Engineer: The target is a TetR C-terminal domain-containing protein from Micromonospora, perhaps only one domain of it. The binder is a nanobody, and residues are numbered sequentially along each chain.
Target sequence: MPRDDWKGVVNQILYGLIFTRELDDVAASRMADAMVERQHFVAGPGVYAAAILRARRHRGPLTDEMPTPHGEEGFRAFLELLAAELDARRPWRRTTS
Starting binder sequence: EVQLAESGGGLVEPGGSLRLSCAASGRTFSDYAMGWGRQAPGKQRELVATISPDGEIFYVDSVKGRFTISRDNAKNTVYLQMNSLKPEDTAVYYCNAQREIGGVLLLESWGQGTQVTVSS

The two are predicted to dock like this:
Amino acid sequence: MPRDDWKGVVNQILYGLIFTRELDDVAASRMADAMVERQHFVAGPGVYAAAILRARRHRGPLTDEMPTPHGEEGFRAFLELLAAELDARRPWRRTTS
Amino acid sequence: EVQLAESGGGLVEPGGSLRLSCAASGRTFSDYAMGWGRQAPGKQRELVATISPDGEIFYVDSVKGRFTISRDNAKNTVYLQMNSLKPEDTAVYYCNAQREIGGVLLLESWGQGTQVTVSS
Repeated sequence: MPRDDWKGVVNQILYGLIFTRELDDVAASRMADAMVERQHFVAGPGVYAAAILRARRHRGPLTDEMPTPHGEEGFRAFLELLAAELDARRPWRRTTS
Repeated sequence: EVQLAESGGGLVEPGGSLRLSCAASGRTFSDYAMGWGRQAPGKQRELVATISPDGEIFYVDSVKGRFTISRDNAKNTVYLQMNSLKPEDTAVYYCNAQREIGGVLLLESWGQGTQVTVSS
């Protein structure tokens, strides 16, 4: 993991979007579902929500390590949608394996 | 679930070439986006290349023009041809399989990894 866990989360999110045509509410909803309910995102949704908040506050580029055809601005807009989709699912259930 | 086994790693001099292979078993290979990630000591695992079921390809900028991903659906195998290798390419290389759901790639599995060392 990077020195800051939030950057690793950003890269993981970007990786999930490499073939996504539109960074819209449908894509954000699917990723939020995966974060809340699926093993693909094994940390709790609170970890991802915190990392997204930290990324939104970051003054430098988010896509510098993994460029996206949607651009920096498009990705930042997506993080806003994703944060909203996670918040809409509160309170989050804990899953034990 | 799909199970993945990488091979083809080794020690090579800068400027050299290696070809990695990843054999998949289990569920239908042709439904997965297949890819490669790598992890250098003390660093996070990073994406290298991904090829979709339909043949759409993504490379990270650091490997564009040097690495080529391909797949052979008849052999359930994905390949990574690595040319013009540099010391910074030194890492354990992992094959991965992802399923696309709603336009988003969701990781299903990683292989165990194969070591690539680029050193003079």
How does this starting design sit on the target?

Analyst: It covers a helical face of the target plus nearby loops. All structures and binding effects here are computed estimates, and only experiments could confirm them. In the model, binder CDR3 does most of the work: L105 lies against target G16, I18 and F19 and pairs backbone to backbone with G16, V104 meets G16 and A27, L106 sits on A34 and H40, and I101 rests on R30. N96 and Q98 hydrogen-bond to Y15, while the backbones of G103 and L107 bond to T20 and H40. From CDR2, T50, S52, E56 and F58 gather around target F19, with T50 and F58 also reaching I18. Framework residues L47 and D61 add contacts at the edge, L47 with Y15, I18 and M66, and D61 with P67.

Engineer: Start with G102D, in the middle of CDR3. Is it predicted to strengthen binding to the target?

Analyst: Yes, the prediction is stronger binding, so G102D joins the parent. Glycine has no side chain and makes only slight contact with target V26, A27 and R30. D102 rests firmly against V26 and R30, and binder L107 gains contact with H40. An acidic group beside a basic arginine is a plausible source of the gain.

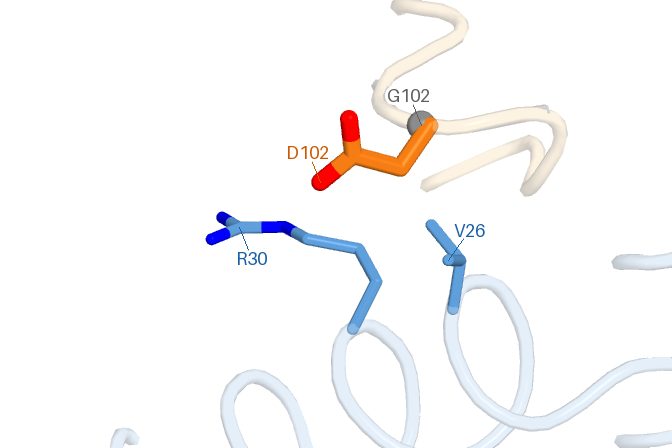
G102D, with the old side chain in gray, the new one in orange and target residues V26 and R30 in blue. Here and below, any dashes link polar atoms that lie close in one sampled model; some don't hold up in repeat predictions, and the text doesn't count them.

Engineer: Next is L106Y, further along CDR3. Do you expect it to push affinity up or down?

Analyst: Down, and by a large predicted margin, so the parent stays. L106 sits on target A34 and H40. Y106 keeps H40 and picks up F41 but leaves A34. Nearby, I101 loses R30, D102 loses V26 and V104 loses A27. The bulkier ring probably disturbs its neighbours, costing more than the F41 contact returns.

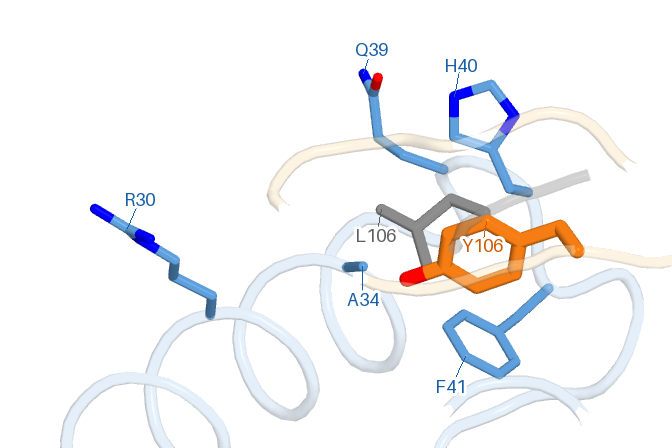
L106Y beside target residues R30, A34, Q39, H40 and F41.

Engineer: Now two mutations in CDR3, I101F/G103S. Is the target predicted to be bound less tightly?

Analyst: Yes, far less tightly, and the parent is kept. In the parent, I101 lies on target R30 and the G103 backbone bonds to T20. With both changes, the model gives no placement reliable enough to read contacts from. The design doesn't separate the larger aromatic at 101 from the small polar side chain at 103, so neither can be blamed alone.

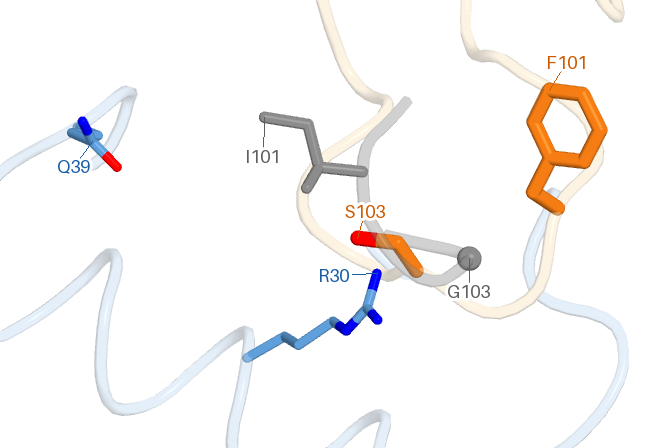
I101F and G103S, with target residues R30 and Q39.

Engineer: Back to position 106, this time with L106D. Does it strengthen the predicted binding?

Analyst: No, binding is predicted to be far weaker, and the parent is unchanged. L106 offers a greasy side chain to target A34 and H40. Aspartate is shorter and charged, and the model no longer finds a trustworthy pose. The likely reason is that a negative charge is poorly suited to a spot lined by the alanine.

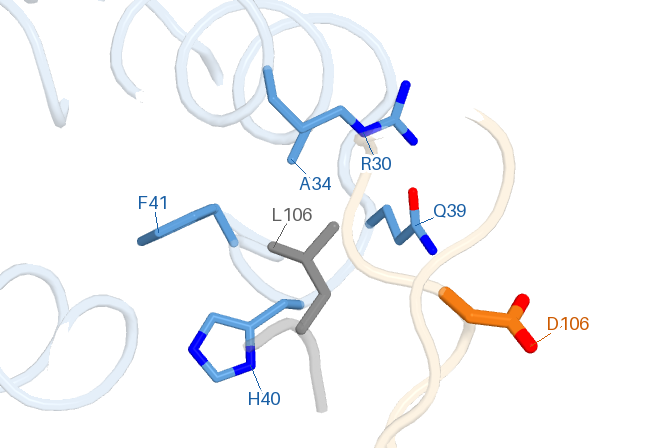
L106D laid onto the earlier design's pose, with target residues R30, A34, Q39, H40 and F41.

Engineer: Over to CDR2 and F58V. Which way does the predicted affinity go?

Analyst: Down, by a lot, so F58 remains in the parent. Its ring covers target I18 and F19. Valine is still hydrophobic but much smaller and not aromatic, and the interface is no longer modelled with confidence. Lost size and aromatic surface next to F19 would fit that result.

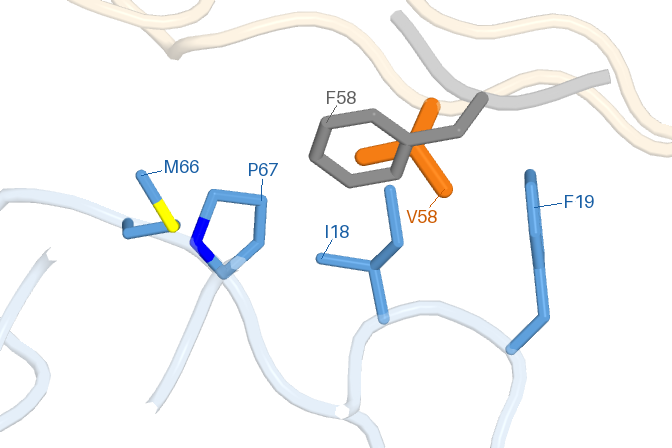
F58V, with target residues I18, F19, M66 and P67.

Engineer: Take neighbouring CDR3 positions together, L105I/L106Y. Will the target be held less tightly, according to the prediction?

Analyst: Yes, much less tightly, and neither mutation is carried forward. L105 fills the space by target G16, I18 and F19, while L106 covers A34 and H40. The altered pair has no dependable predicted pose. L106Y alone is already predicted to be far weaker in this parent, so this design says little about what L105I adds.

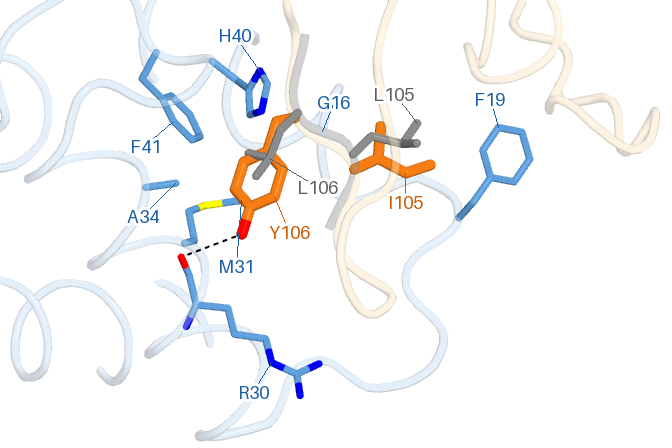
L105I and L106Y, with target residues G16, F19, R30, M31, A34, H40 and F41.

Engineer: What about F58I/I101Y, one mutation in CDR2 and one in CDR3? Is stronger binding predicted?

Analyst: No, it is predicted to be far weaker, and the parent stands. F58 touches target I18 and F19, and I101 touches R30. The combination swaps an aromatic for an aliphatic at 58 and does the reverse at 101, and confidence in the pose is lost. The two effects can't be told apart here.

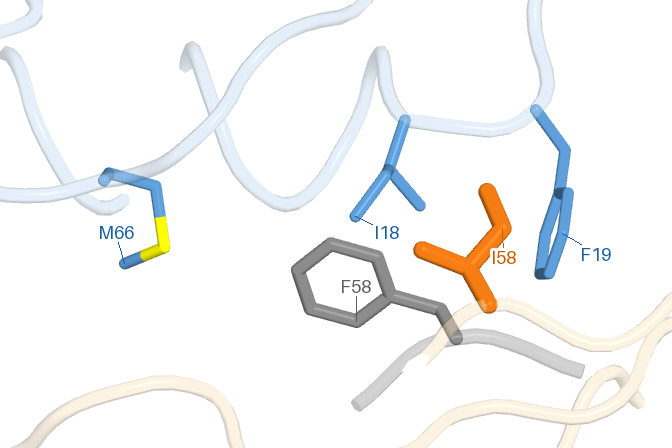
The F58I change, with target residues I18, F19 and M66.

Engineer: N96D is at the start of CDR3. Do you see predicted affinity moving up or down?

Analyst: Neither, it seems. The prediction is about level, so N96 stays in the parent. Asparagine and aspartate are almost the same size, and each makes only marginal contact with target Y15. The model also shows binder D102 forming a salt bridge with R30, but that brings no clear predicted gain.

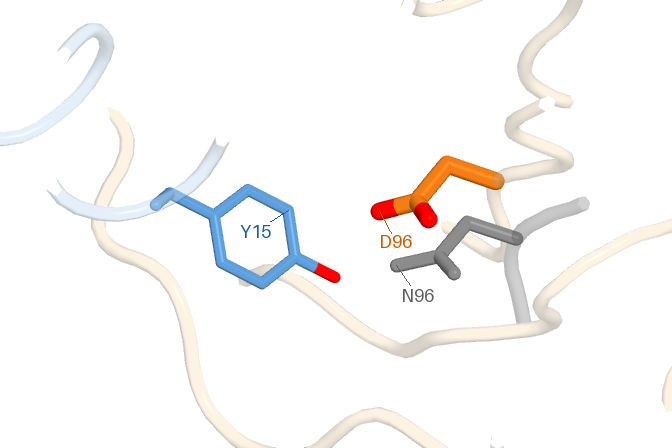
N96D, with target residue Y15.

Engineer: In CDR2, consider S52N. Is the target predicted to be bound less tightly?

Analyst: No, more tightly, and S52N is added to the parent beside G102D. Both serine and asparagine lie against target F19, so the direct contact is hardly different on paper. Elsewhere, binder Q44 hydrogen-bonds to target D5 and D102 forms a salt bridge with R30. Asparagine's larger polar side chain may cover F19 better, but the contacts don't settle the cause.

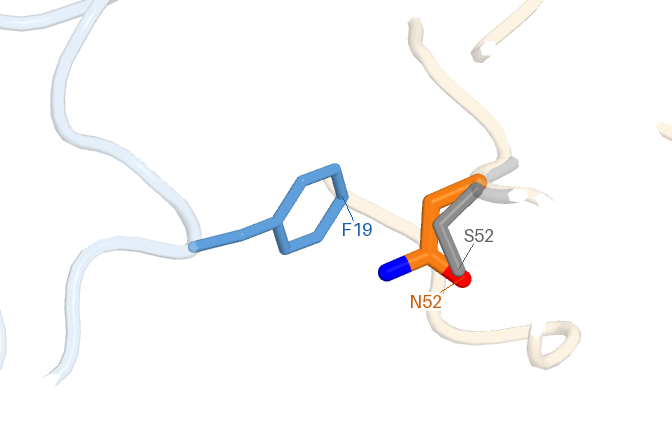
S52N, with target residue F19.

Engineer: Try F58Y/L107R, joining CDR2 and CDR3 changes. Does that strengthen the predicted binding?

Analyst: No, it is predicted to weaken it, so the parent is retained. F58 now sits on target I18, F19 and M66. Y58 keeps the first two, loses M66, and its side chain hydrogen-bonds to the backbone of P67. R107 preserves the backbone bond to H40, while binder L106 loses its contact with R30. Tyrosine's polar gain evidently doesn't rescue the pair, but the fault could lie at either position.

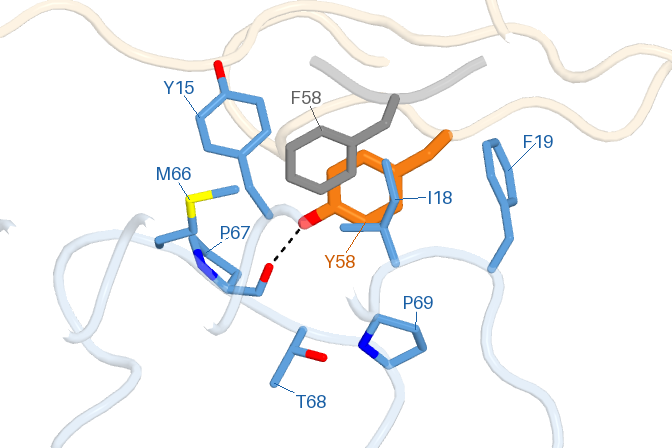
The F58Y change, with target residues Y15, I18, F19, M66, P67, T68 and P69.

Engineer: And E56W/L105R, again one in each loop? Up or down in predicted affinity?

Analyst: Down, heavily, and neither is adopted. E56 lies against target F19. L105 is surrounded by G16, I18 and F19 and shares a backbone pairing with G16. No credible pose survives the double change. Placing a long, charged arginine among those hydrophobic neighbours looks unfavourable, though the tryptophan's share is unknown.

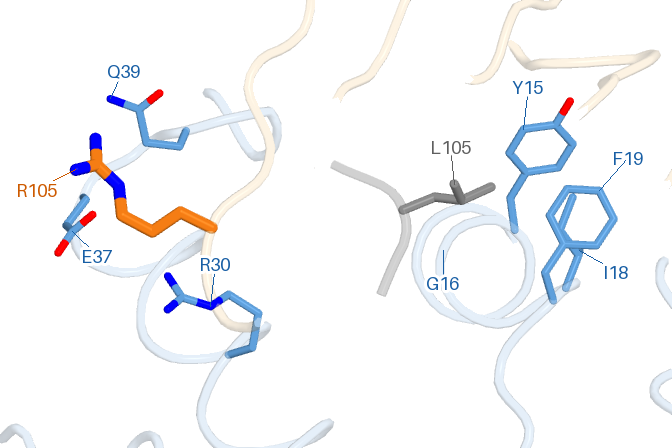
The L105R change laid onto the earlier design's pose, with target residues Y15, G16, I18, F19, R30, E37 and Q39.

Engineer: Here are two more in CDR3, Q98A/G103D. Is looser binding predicted?

Analyst: No, tighter, and both mutations enter the parent. Q98 has only a faint contact with target Y15 at this stage, whereas A98 lies snugly against it. D103 keeps the backbone bond to T20, touches T20, and uses its side chain to hydrogen-bond to the backbone of R21 and form a salt bridge with R21. Opposite charges meeting at R21 are a likely contributor, but the pair was never split, so the credit is shared.

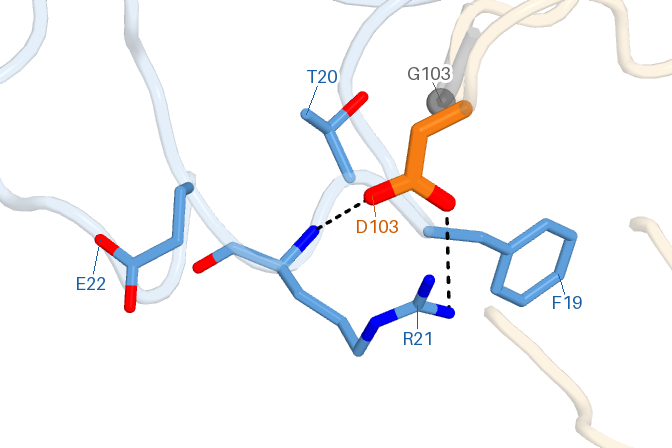
The G103D change, with target residues F19, T20, R21 and E22.

Engineer: Just beside that, V104I adds a little bulk. Does the prediction show stronger binding?

Analyst: No, weaker, and V104 stays in the parent. Valine touches target G16, A27 and R30. Isoleucine keeps A27 but trades G16 and R30 for M31. Binder L107 also lets go of H40, though E108 picks it up. The extra bulk probably fits less well next to the glycine.

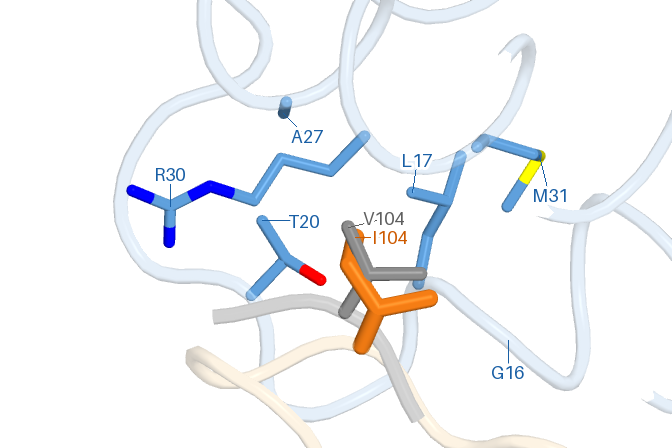
V104I, with target residues G16, L17, T20, A27, R30 and M31.

Engineer: R99T/L106Y revisits position 106 with a change at 99. What is the likely direction for predicted affinity?

Analyst: Neither up nor down; it comes out about equal, so the parent is kept. Residue 99 has no steady target contact in either version. Y106 exchanges A34 for F41 while holding H40. F58 and V60 gain contact with P67, but I101 moves from R30 to H40 and D103 loses some of its grip on T20 and R21. Gains and losses may offset. L106Y alone looked far weaker in an earlier parent, so its effect seems to depend on its surroundings.

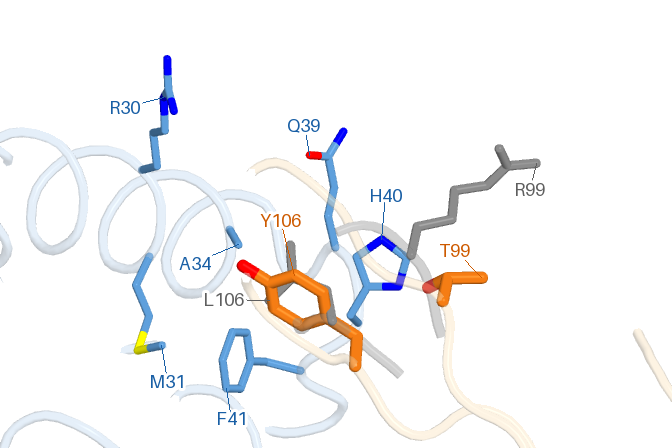
R99T and L106Y, with target residues R30, M31, A34, Q39, H40 and F41.

Engineer: Next, F58I/V104I. Should we expect the target to be bound less tightly?

Analyst: Yes, far less tightly by prediction, and the parent doesn't change. I58 holds target F19 but gives up I18 and M66. I104 touches only M31, losing G16, A27 and R30. D103 also drops its side-chain bond to the backbone of R21. V104I alone is predicted to be weaker, but less severely, so the combination appears to add harm.

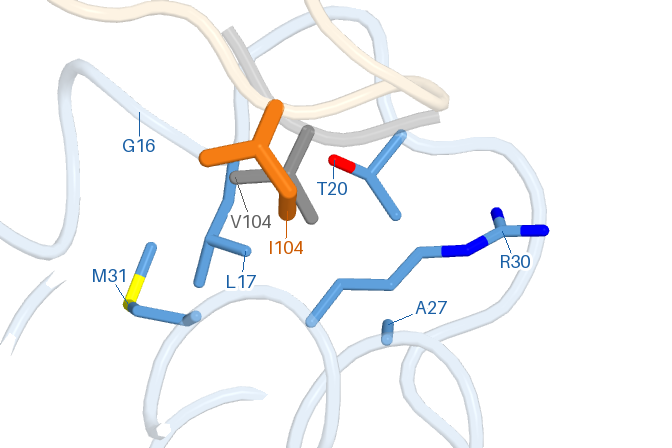
The V104I change in the double mutant, with target residues G16, L17, T20, A27, R30 and M31.

Engineer: Then F58I by itself. Is it predicted to strengthen binding?

Analyst: No, it makes binding far weaker in the prediction, and F58 is kept. Isoleucine retains target F19 but not I18 or M66, and a new hydrogen bond from binder N96 to Y15 doesn't compensate. Isoleucine is hydrophobic too, so the missing aromatic ring and its reach are the probable issue.

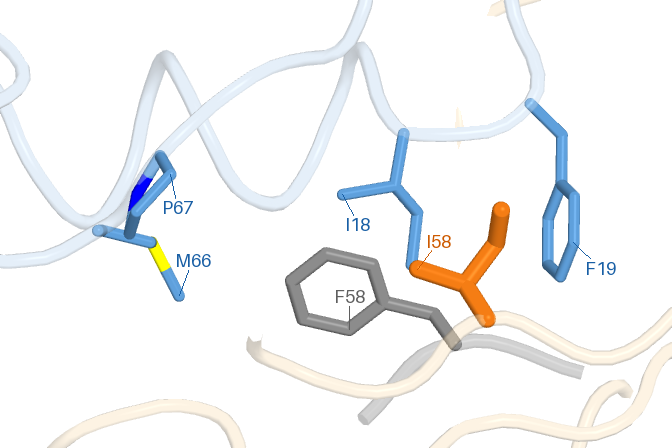
F58I, with target residues I18, F19, M66 and P67.

Engineer: Its neighbour, I57T, swaps a hydrophobic side chain for a polar one. Up or down?

Analyst: Down, to a plain but not extreme degree, in the predictions. The parent keeps I57. Both side chains only graze target F19, and no other contact changes, so the contacts don't explain the drop.

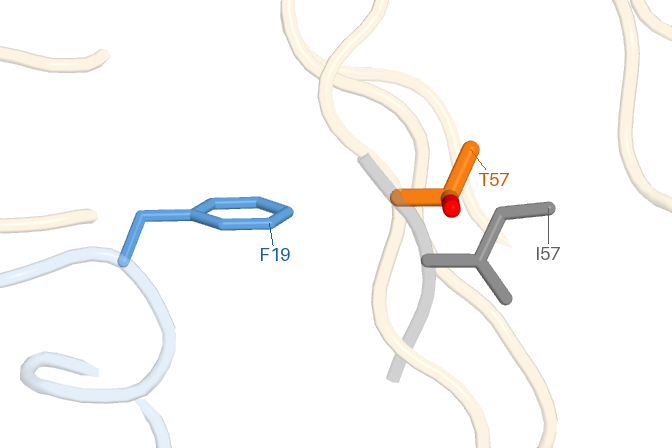
I57T, with target residue F19.

Engineer: Now R99T without its earlier partner. Is the target predicted to be held less tightly?

Analyst: Yes, much less tightly, and R99 remains. The arginine has no steady target contact, and T99 only brushes H40. N96 gains a hydrogen bond to Y15 and E108 reaches H40, while L107 loses H40. That small reshuffle doesn't account for so large a predicted drop.

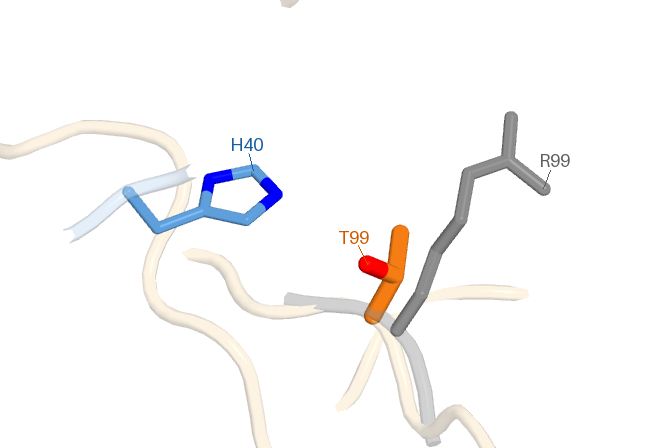
R99T, with target residue H40.

Engineer: And L105I on its own, a change of shape more than chemistry. Does predicted binding get stronger?

Analyst: No, far weaker, so L105 stays. In the parent it reaches target Y15, G16, I18 and F19 and pairs with the G16 backbone. With isoleucine, the pose can't be modelled confidently. Both side chains are equally greasy, so the difference in branching is the likely culprit.

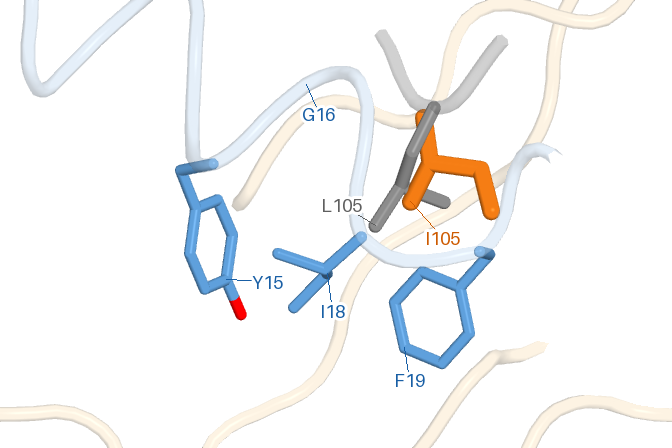
L105I, with target residues Y15, G16, I18 and F19.

Engineer: Which design comes out on top overall?

Analyst: The parent carrying S52N, Q98A, G102D and G103D, predicted to bind far better than the start.
Final binder sequence: EVQLAESGGGLVEPGGSLRLSCAASGRTFSDYAMGWGRQAPGKQRELVATINPDGEIFYVDSVKGRFTISRDNAKNTVYLQMNSLKPEDTAVYYCNAAREIDDVLLLESWGQGTQVTVSS

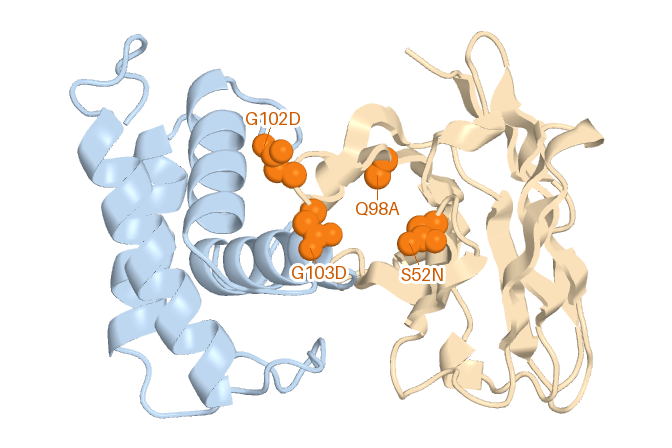
The whole final complex, with the target in pale blue, the binder in pale orange and the side chains that differ from the start as orange spheres.

Engineer: So what does this target want from a binder?

Analyst: The predictions favor a hydrophobic core with acidic groups beside it. Position 105 needs leucine, against Y15, G16, I18 and F19; isoleucine alone is predicted to fail badly. Position 58 needs a large aromatic, and phenylalanine is the best seen: valine and isoleucine are both far weaker, while tyrosine was tried only alongside L107R. Position 104 favors compact valine near G16 and A27 over isoleucine. Position 106 favors leucine over aspartate by A34 and H40, with tyrosine tolerated only in one combination.

Around that core, aspartate at 102 suits R30, and aspartate at 103 probably suits R21, though it arrived together with alanine at 98, which lies on Y15. Asparagine at 52 is favored beside F19. R99 and I57 are best left alone, even though their contacts don't show why. Above all, avoid shrinking the aromatic at 58, reshaping the leucine at 105, or putting a negative charge at 106.